User: The target is a SinR family protein from Pasteurellaceae.

Target sequence: MKNYLISYDLHSPHQDYSSLINKIKTAPYWAKVNDSAWFIKSPLTTMQIVNQLEQEIDHNDVVFVAEMSSCGWSKSLDQDVQSFIFNNWNA

Starting antibody Fv, numbered sequentially along each chain: VH: QVQLVQSGAEVKKPGSSVKVSCKASGGTLSSYYINWVRQAPGQGLEWMGGIVPFGGITNYAQKFQGRVTITADKSTSTAYMELSSLRSEDTAVYYCARELDSDRVPEYAMPVWGQGTTVTVSS VL: QSVLTQPPSASGTPGQRVTISCSGSSSIIERNGVNWYQQLPGTAPKLLIYDNSKRPSGVPDRFSGSKSGTSASLAISGLQSEDEADYYCAAPVGDALTMVFGGGIKLTVL

Model: The structures and binding outcomes here are all predictions, with no experimental measurements behind them.

User: The first step is VL A96→V, in CDR-L3, where alanine rests against target Y29. I need a binder at least as good as the start. Does this clear that bar?

Model: Yes, it is predicted to roughly match it. Valine keeps that contact and adds a backbone hydrogen bond to Y29, but VL D95 and VH S31 lose their hydrogen bonds to the target, perhaps cancelling the gain. The start remains the incumbent, the design on which the next step builds.

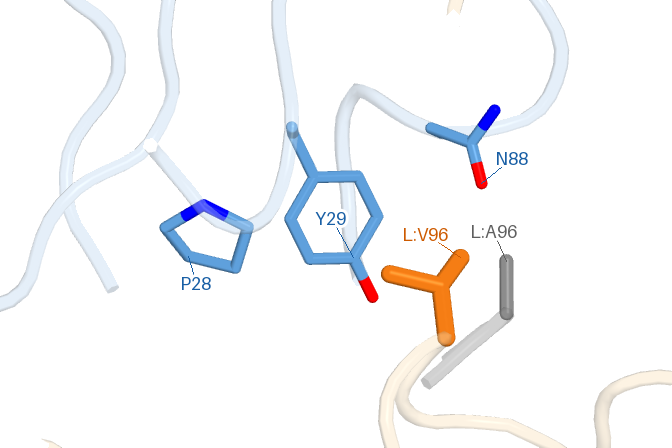
VL A96→V near target P28, Y29 and N88, with the old side chain gray, the new one orange and target residues blue. Throughout, dashed lines are the polar contacts of just the one model drawn; the text goes by what most predictions agree on, which may be fewer bonds.

User: VH V105 contacts target A31, D80, V81 and F84, VH P106 lies against W30 and F84, and VL R31 has a backbone hydrogen bond with N87. Tell me if VH V105→L/VH P106→I/VL R31→N compromises binding.

Model: Yes, predicted binding is severely compromised, and no reliable pose emerges. The two CDR-H3 residues may fit too snugly to allow larger ones, though no single replacement can be blamed.

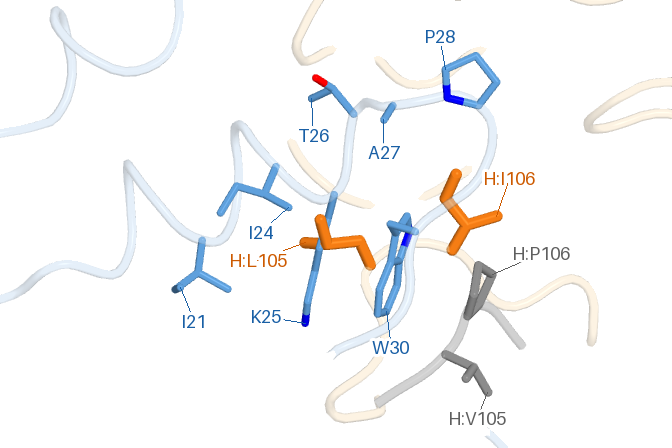
VH V105→L/P106→I laid onto the earlier pose, with target residues including K25, P28 and W30.

User: Consider VH R104→Y/VH V105→A/VL D95→T. Besides trimming that valine, it alters R104, which pairs backbones with target K32, touches V81 and salt-bridges D78, and D95, which has a backbone hydrogen bond to target Y29. Does it raise, lower or preserve binding?

Model: It lowers predicted binding sharply, leaving no dependable pose. Alanine may underfill the valine's site, but the other replacements could also contribute.

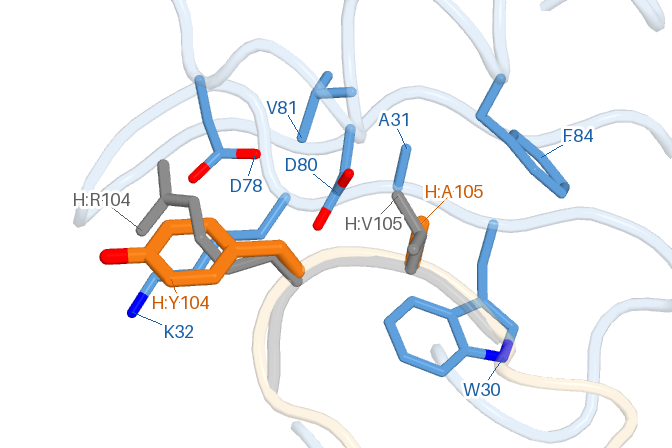
VH R104→Y/V105→A near target K32, D78, V81 and F84.

User: VH S102 makes a backbone hydrogen bond to target K25. Were the binder to carry VH S102→D, how would it fare?

Model: Likely far worse than the incumbent, with no convincing placement. An acid near lysine sounds attractive, but this spot may lack room for a carboxylate and its surrounding water.

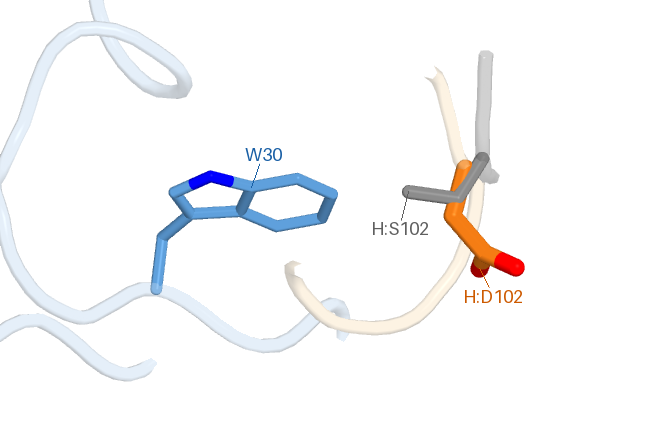
VH S102→D beside target W30.

User: VH S102→F/R104→G/Y108→M changes the residues bonded to target K25 and K32, plus a tyrosine grazing F84. Is it at least as good as the incumbent?

Model: No, it is predicted to fall far short, and its pose is uncertain. Phenylalanine may crowd the interface while glycine loosens CDR-H3, though their effects are not separated.

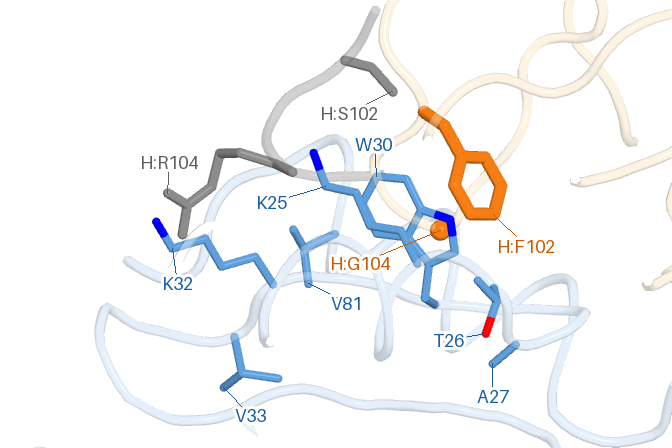
VH S102→F/R104→G laid onto the earlier pose, near target K25, W30, K32 and V81.

User: Tell me if VH V105→Y alone compromises binding, given the valine's place among target A31, D80, V81 and F84.

Model: Yes, heavily, according to the prediction, which finds no trustworthy pose. An aromatic ring is probably too bulky for this site between a target strand and helix.

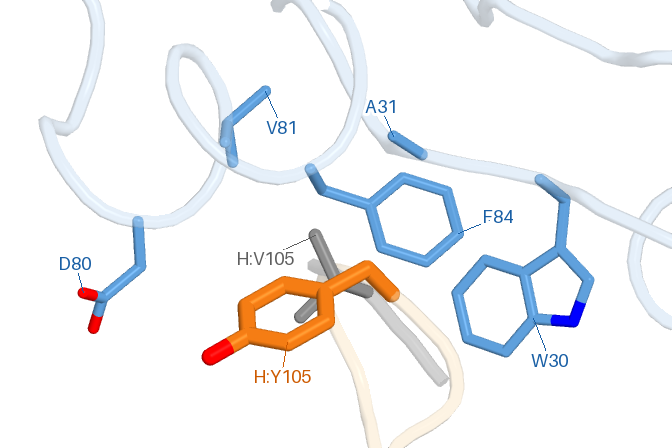
VH V105→Y among target W30, A31, D80, V81 and F84.

User: Consider VH S31→G/V52→I/R104→Y. S31 in CDR-H1 hydrogen-bonds to target N22, V52 in CDR-H2 touches T26, and R104 engages K32, D78 and V81. Does binding rise, fall or hold?

Model: Predicted binding rises, and this becomes the incumbent. VH Y104 gives up the salt bridge but keeps the backbone pairing and lies against target K32, D78 and V81. VH I52 still meets T26, while VH G31 only brushes N22. The ring may suit the hydrocarbon stretch of target K32 better than a positive arginine does, but credit belongs to the trio.

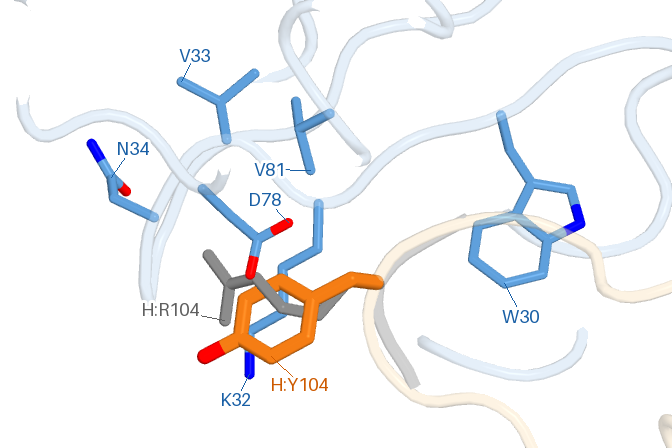
VH R104→Y near target W30, K32, D78 and V81.

User: How would this incumbent fare with VH S102→M, replacing the serine whose backbone hydrogen bond reaches target K25?

Model: Likely far worse, without a settled pose. Since both aspartate and methionine do badly on their own, size looks like the constraint.

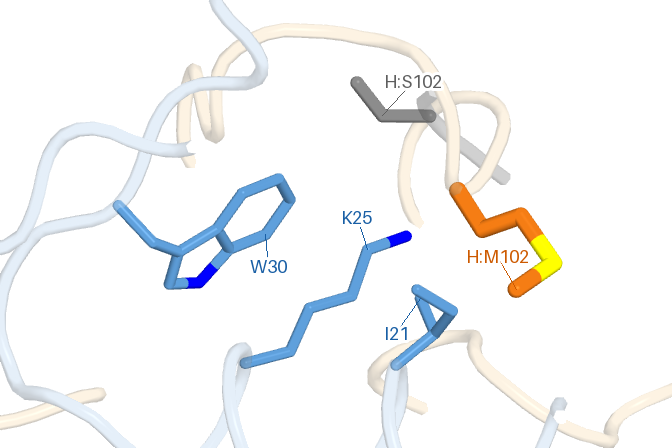
VH S102→M near target I21, K25 and W30.

User: Next is VH S30→L/I57→N/P106→L. S30 and I57 skim target N22 and T26 respectively, while P106 sits against W30 and F84. Does it at least match the incumbent?

Model: No, it falls far short in the prediction, with no credible pose. Both variants replacing VH P106 fare badly, suggesting that its rigid ring shapes the loop against the target's aromatics, although neither isolates it.

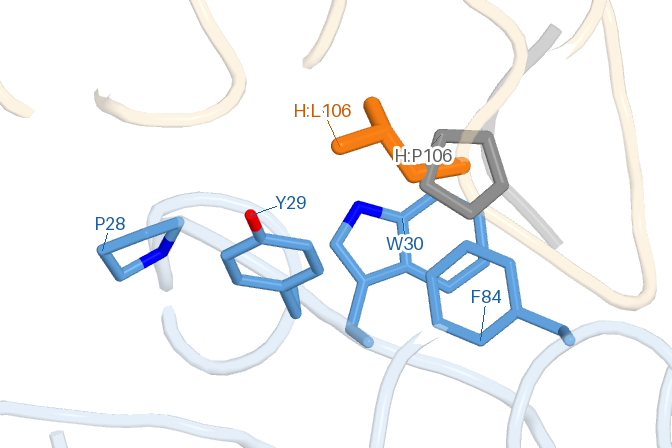
VH P106→L near target P28, Y29, W30 and F84.

User: VH G31 brushes target N22, VH F54 covers S19, N22 and K23, and VL R31 hydrogen-bonds to the backbone of N87. Tell me if VH G31→S/VH F54→Y/VL R31→Y compromises binding.

Model: Yes, modelled binding weakens. VH S31 regains contact with target N22, and VH Y54 trades S19 for T26. VL Y31 hardly reaches N87. The shifted ring or the lost hydrogen bond could be responsible.

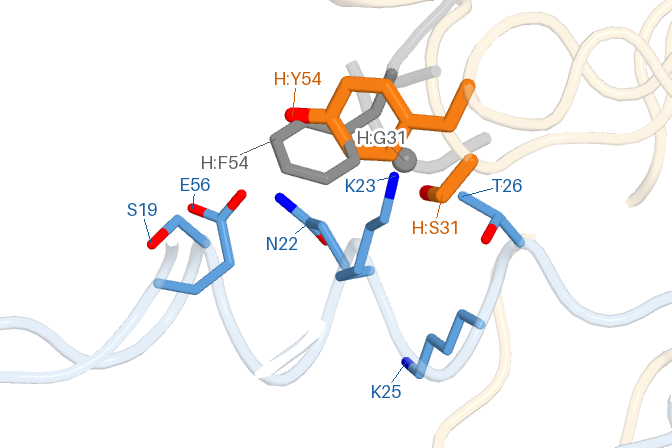
VH G31→S/F54→Y near target S19, N22, K23 and T26.

User: Consider VH D103→T, where aspartate only lightly touches target K25, W30, K32 and W38. Does it raise, lower or preserve binding?

Model: It lowers computed binding greatly, and no reliable pose remains. Such faint contacts don't explain this; the aspartate may complement the two target lysines or support the loop's shape.

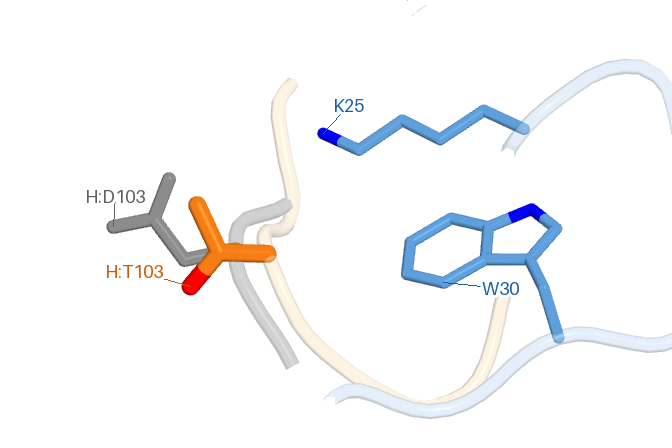
VH D103→T laid onto the earlier pose, beside target K25 and W30.

User: VH F54 lies on the target helix at S19, N22 and K23, VL G94 grazes Y29, and VL M99 has no lasting target contact. How would VH F54→Y/VL G94→N/VL M99→A fare?

Model: Likely worse than the incumbent. VH Y54 moves to target T26 and Q52, hydrogen-bonding to the latter, while neither new VL residue holds a contact. The bond may not repay the lost packing, though the VL replacements could matter indirectly.

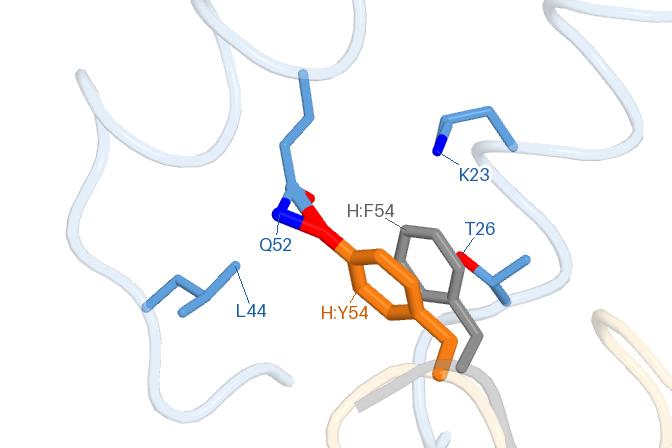
VH F54→Y near target K23, T26, L44 and Q52, with the old binder laid onto the new pose.

User: VH V105→Y comes up again on the current incumbent, where valine still contacts target A31, D80, V81 and F84. I need equal or better binding. Does it qualify?

Model: No, it is predicted to fall short. Tyrosine keeps those contacts and hydrogen-bonds to target D80, but neighbouring VH Y104 loses D78. Making room for the ring probably displaces the loop.

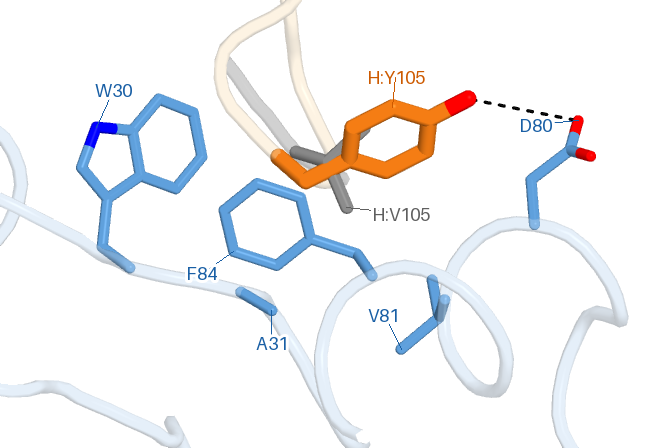
VH V105→Y beside target W30, A31, D80, V81 and F84.

User: Tell me if VH F54→Y/VH I57→T/VL A96→G compromises binding. Besides the phenylalanine on the helix, it changes I57, which skims target T26, and A96, which skims P28 and Y29.

Model: Yes, expected binding drops. VH Y54 touches target K23 and T26 and hydrogen-bonds to E56, but leaves S19 and N22. The two smaller residues make no stable contact. Lost packing may again outweigh a new bond.

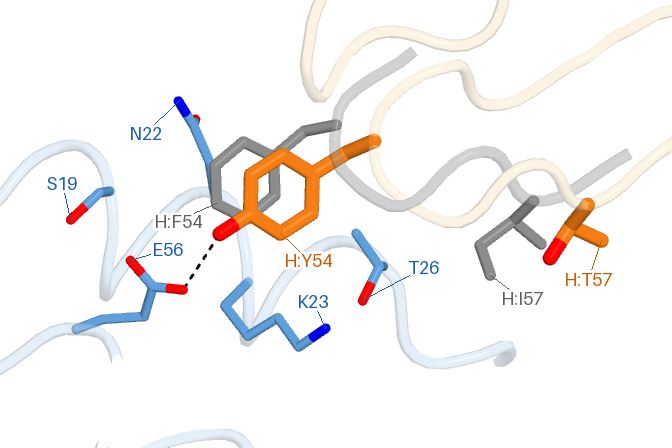
VH F54→Y/I57→T near target S19, N22, K23, T26 and E56.

User: Consider VH F54→I alone, removing the ring that spans target S19, N22 and K23. Does binding rise, fall or hold?

Model: It falls in the prediction. Isoleucine retains only target N22, suggesting that a greasy side chain also needs the ring's reach to cover this helix face.

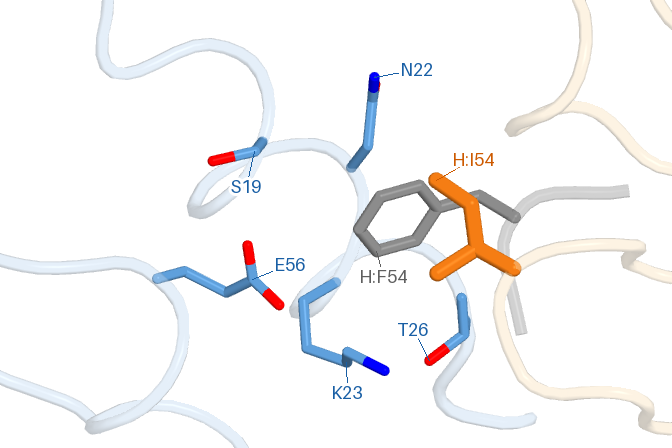
VH F54→I near target S19, N22, K23, T26 and E56.

User: VH E107 sits close to target D80, another negative charge. Were the binder to carry VH E107→K, how would it fare?

Model: Likely better, and it becomes the incumbent. Lysine forms a salt bridge with target D80. With only one replacement involved, turning repulsion into attraction is the probable reason.

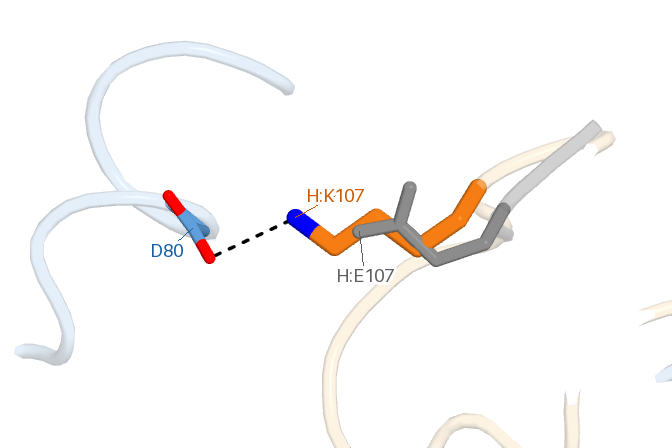
VH E107→K beside target D80.

User: In VL V93→G/A96→P/M99→R, A96 lightly touches target P28 and Y29, while the other two have no consistent contact. Does this at least equal the incumbent?

Model: Yes, it is predicted to surpass it by far, and is carried forward. VL P96 nestles against target P28 and Y29, and VH D101 gains a salt bridge to target K25. VL G93 and R99 hold no target contact. Proline may stiffen CDR-L3 and fit against the two rings, but the other replacements could help by repositioning the loops.

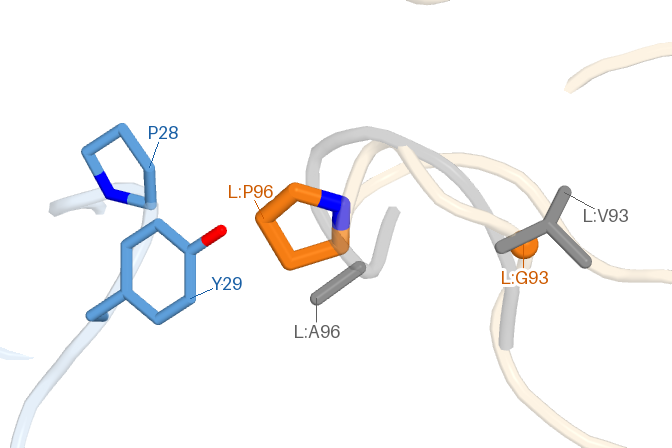
VL V93→G/A96→P with target P28 and Y29.

User: VH I52 touches target T26, VH D103 grazes K25, W30, K32 and W38, and VH V105 contacts A31, D80, V81 and F84. Tell me if VH I52→H/D103→E/V105→N compromises binding.

Model: Yes, predicted binding suffers greatly. VH H52 keeps target T26 and VH E103 gains a salt bridge to K32, but VH N105 retains only A31 and F84. VH Y104 also loses its packing against K32, and VL P96 leaves P28. A polar amide in the valine's largely hydrophobic site is a plausible cause, though not an isolated one.

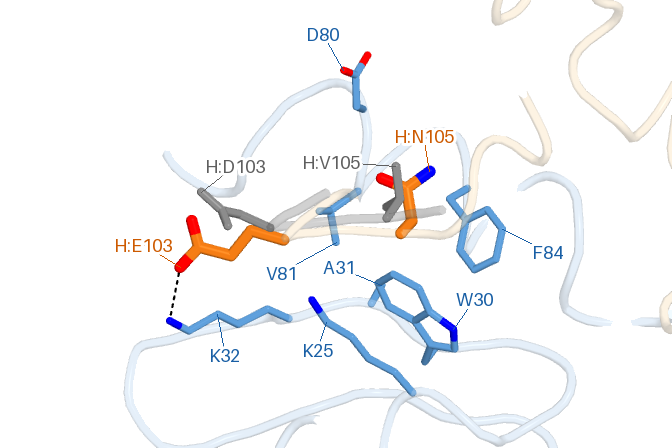
VH D103→E/V105→N near target K25, A31, K32, V81 and F84.

User: Which design is best overall, and what does this target want?

Model: The best carries VH S31→G/V52→I/R104→Y/E107→K and VL V93→G/A96→P/M99→R, and is predicted to bind far better than the start.

Its sequence: VH: QVQLVQSGAEVKKPGSSVKVSCKASGGTLSGYYINWVRQAPGQGLEWMGGIIPFGGITNYAQKFQGRVTITADKSTSTAYMELSSLRSEDTAVYYCARELDSDYVPKYAMPVWGQGTTVTVSS VL: QSVLTQPPSASGTPGQRVTISCSGSSSIIERNGVNWYQQLPGTAPKLLIYDNSKRPSGVPDRFSGSKSGTSASLAISGLQSEDEADYYCAAPGGDPLTRVFGGGIKLTVL

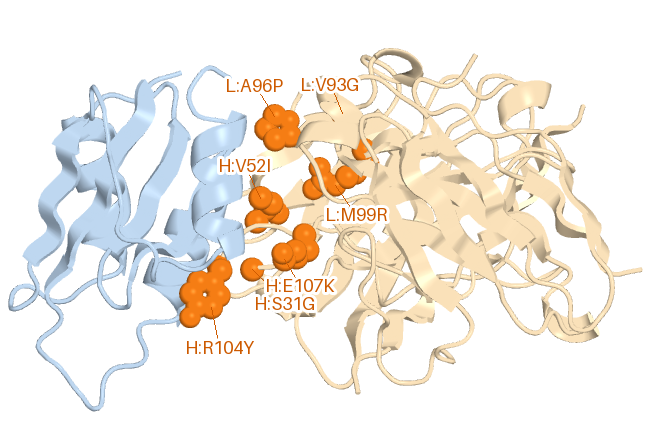
The whole final complex, with the target pale blue, the binder pale orange and side chains that differ from the start as orange spheres.

The predictions favor an interface centered on a closely fitting CDR-H3. In VH, that means a small serine at 102, aspartate kept at 103, a backbone pairing from Y104 to target K32, and compact, nonpolar V105 and P106 against the patch of target W30, A31, V81 and F84. Around that core they favor complementary charges, with VH K107 and VL K54 facing target D80 and VH D101 facing target K25. On the flanks they favor hydrophobic packing: VH F54 across target S19, N22 and K23, VH I52 on T26, and VL P96 on P28 and Y29.

They disfavor larger residues at VH 102, threonine at 103, tyrosine at 105, glutamate at 107 and isoleucine at 54. With less certainty, because those replacements come only in groups, they also disfavor tyrosine at VH 54, other substitutes for VH V105 and losing VH P106. Avoid trading established packing for an extra hydrogen bond or salt bridge.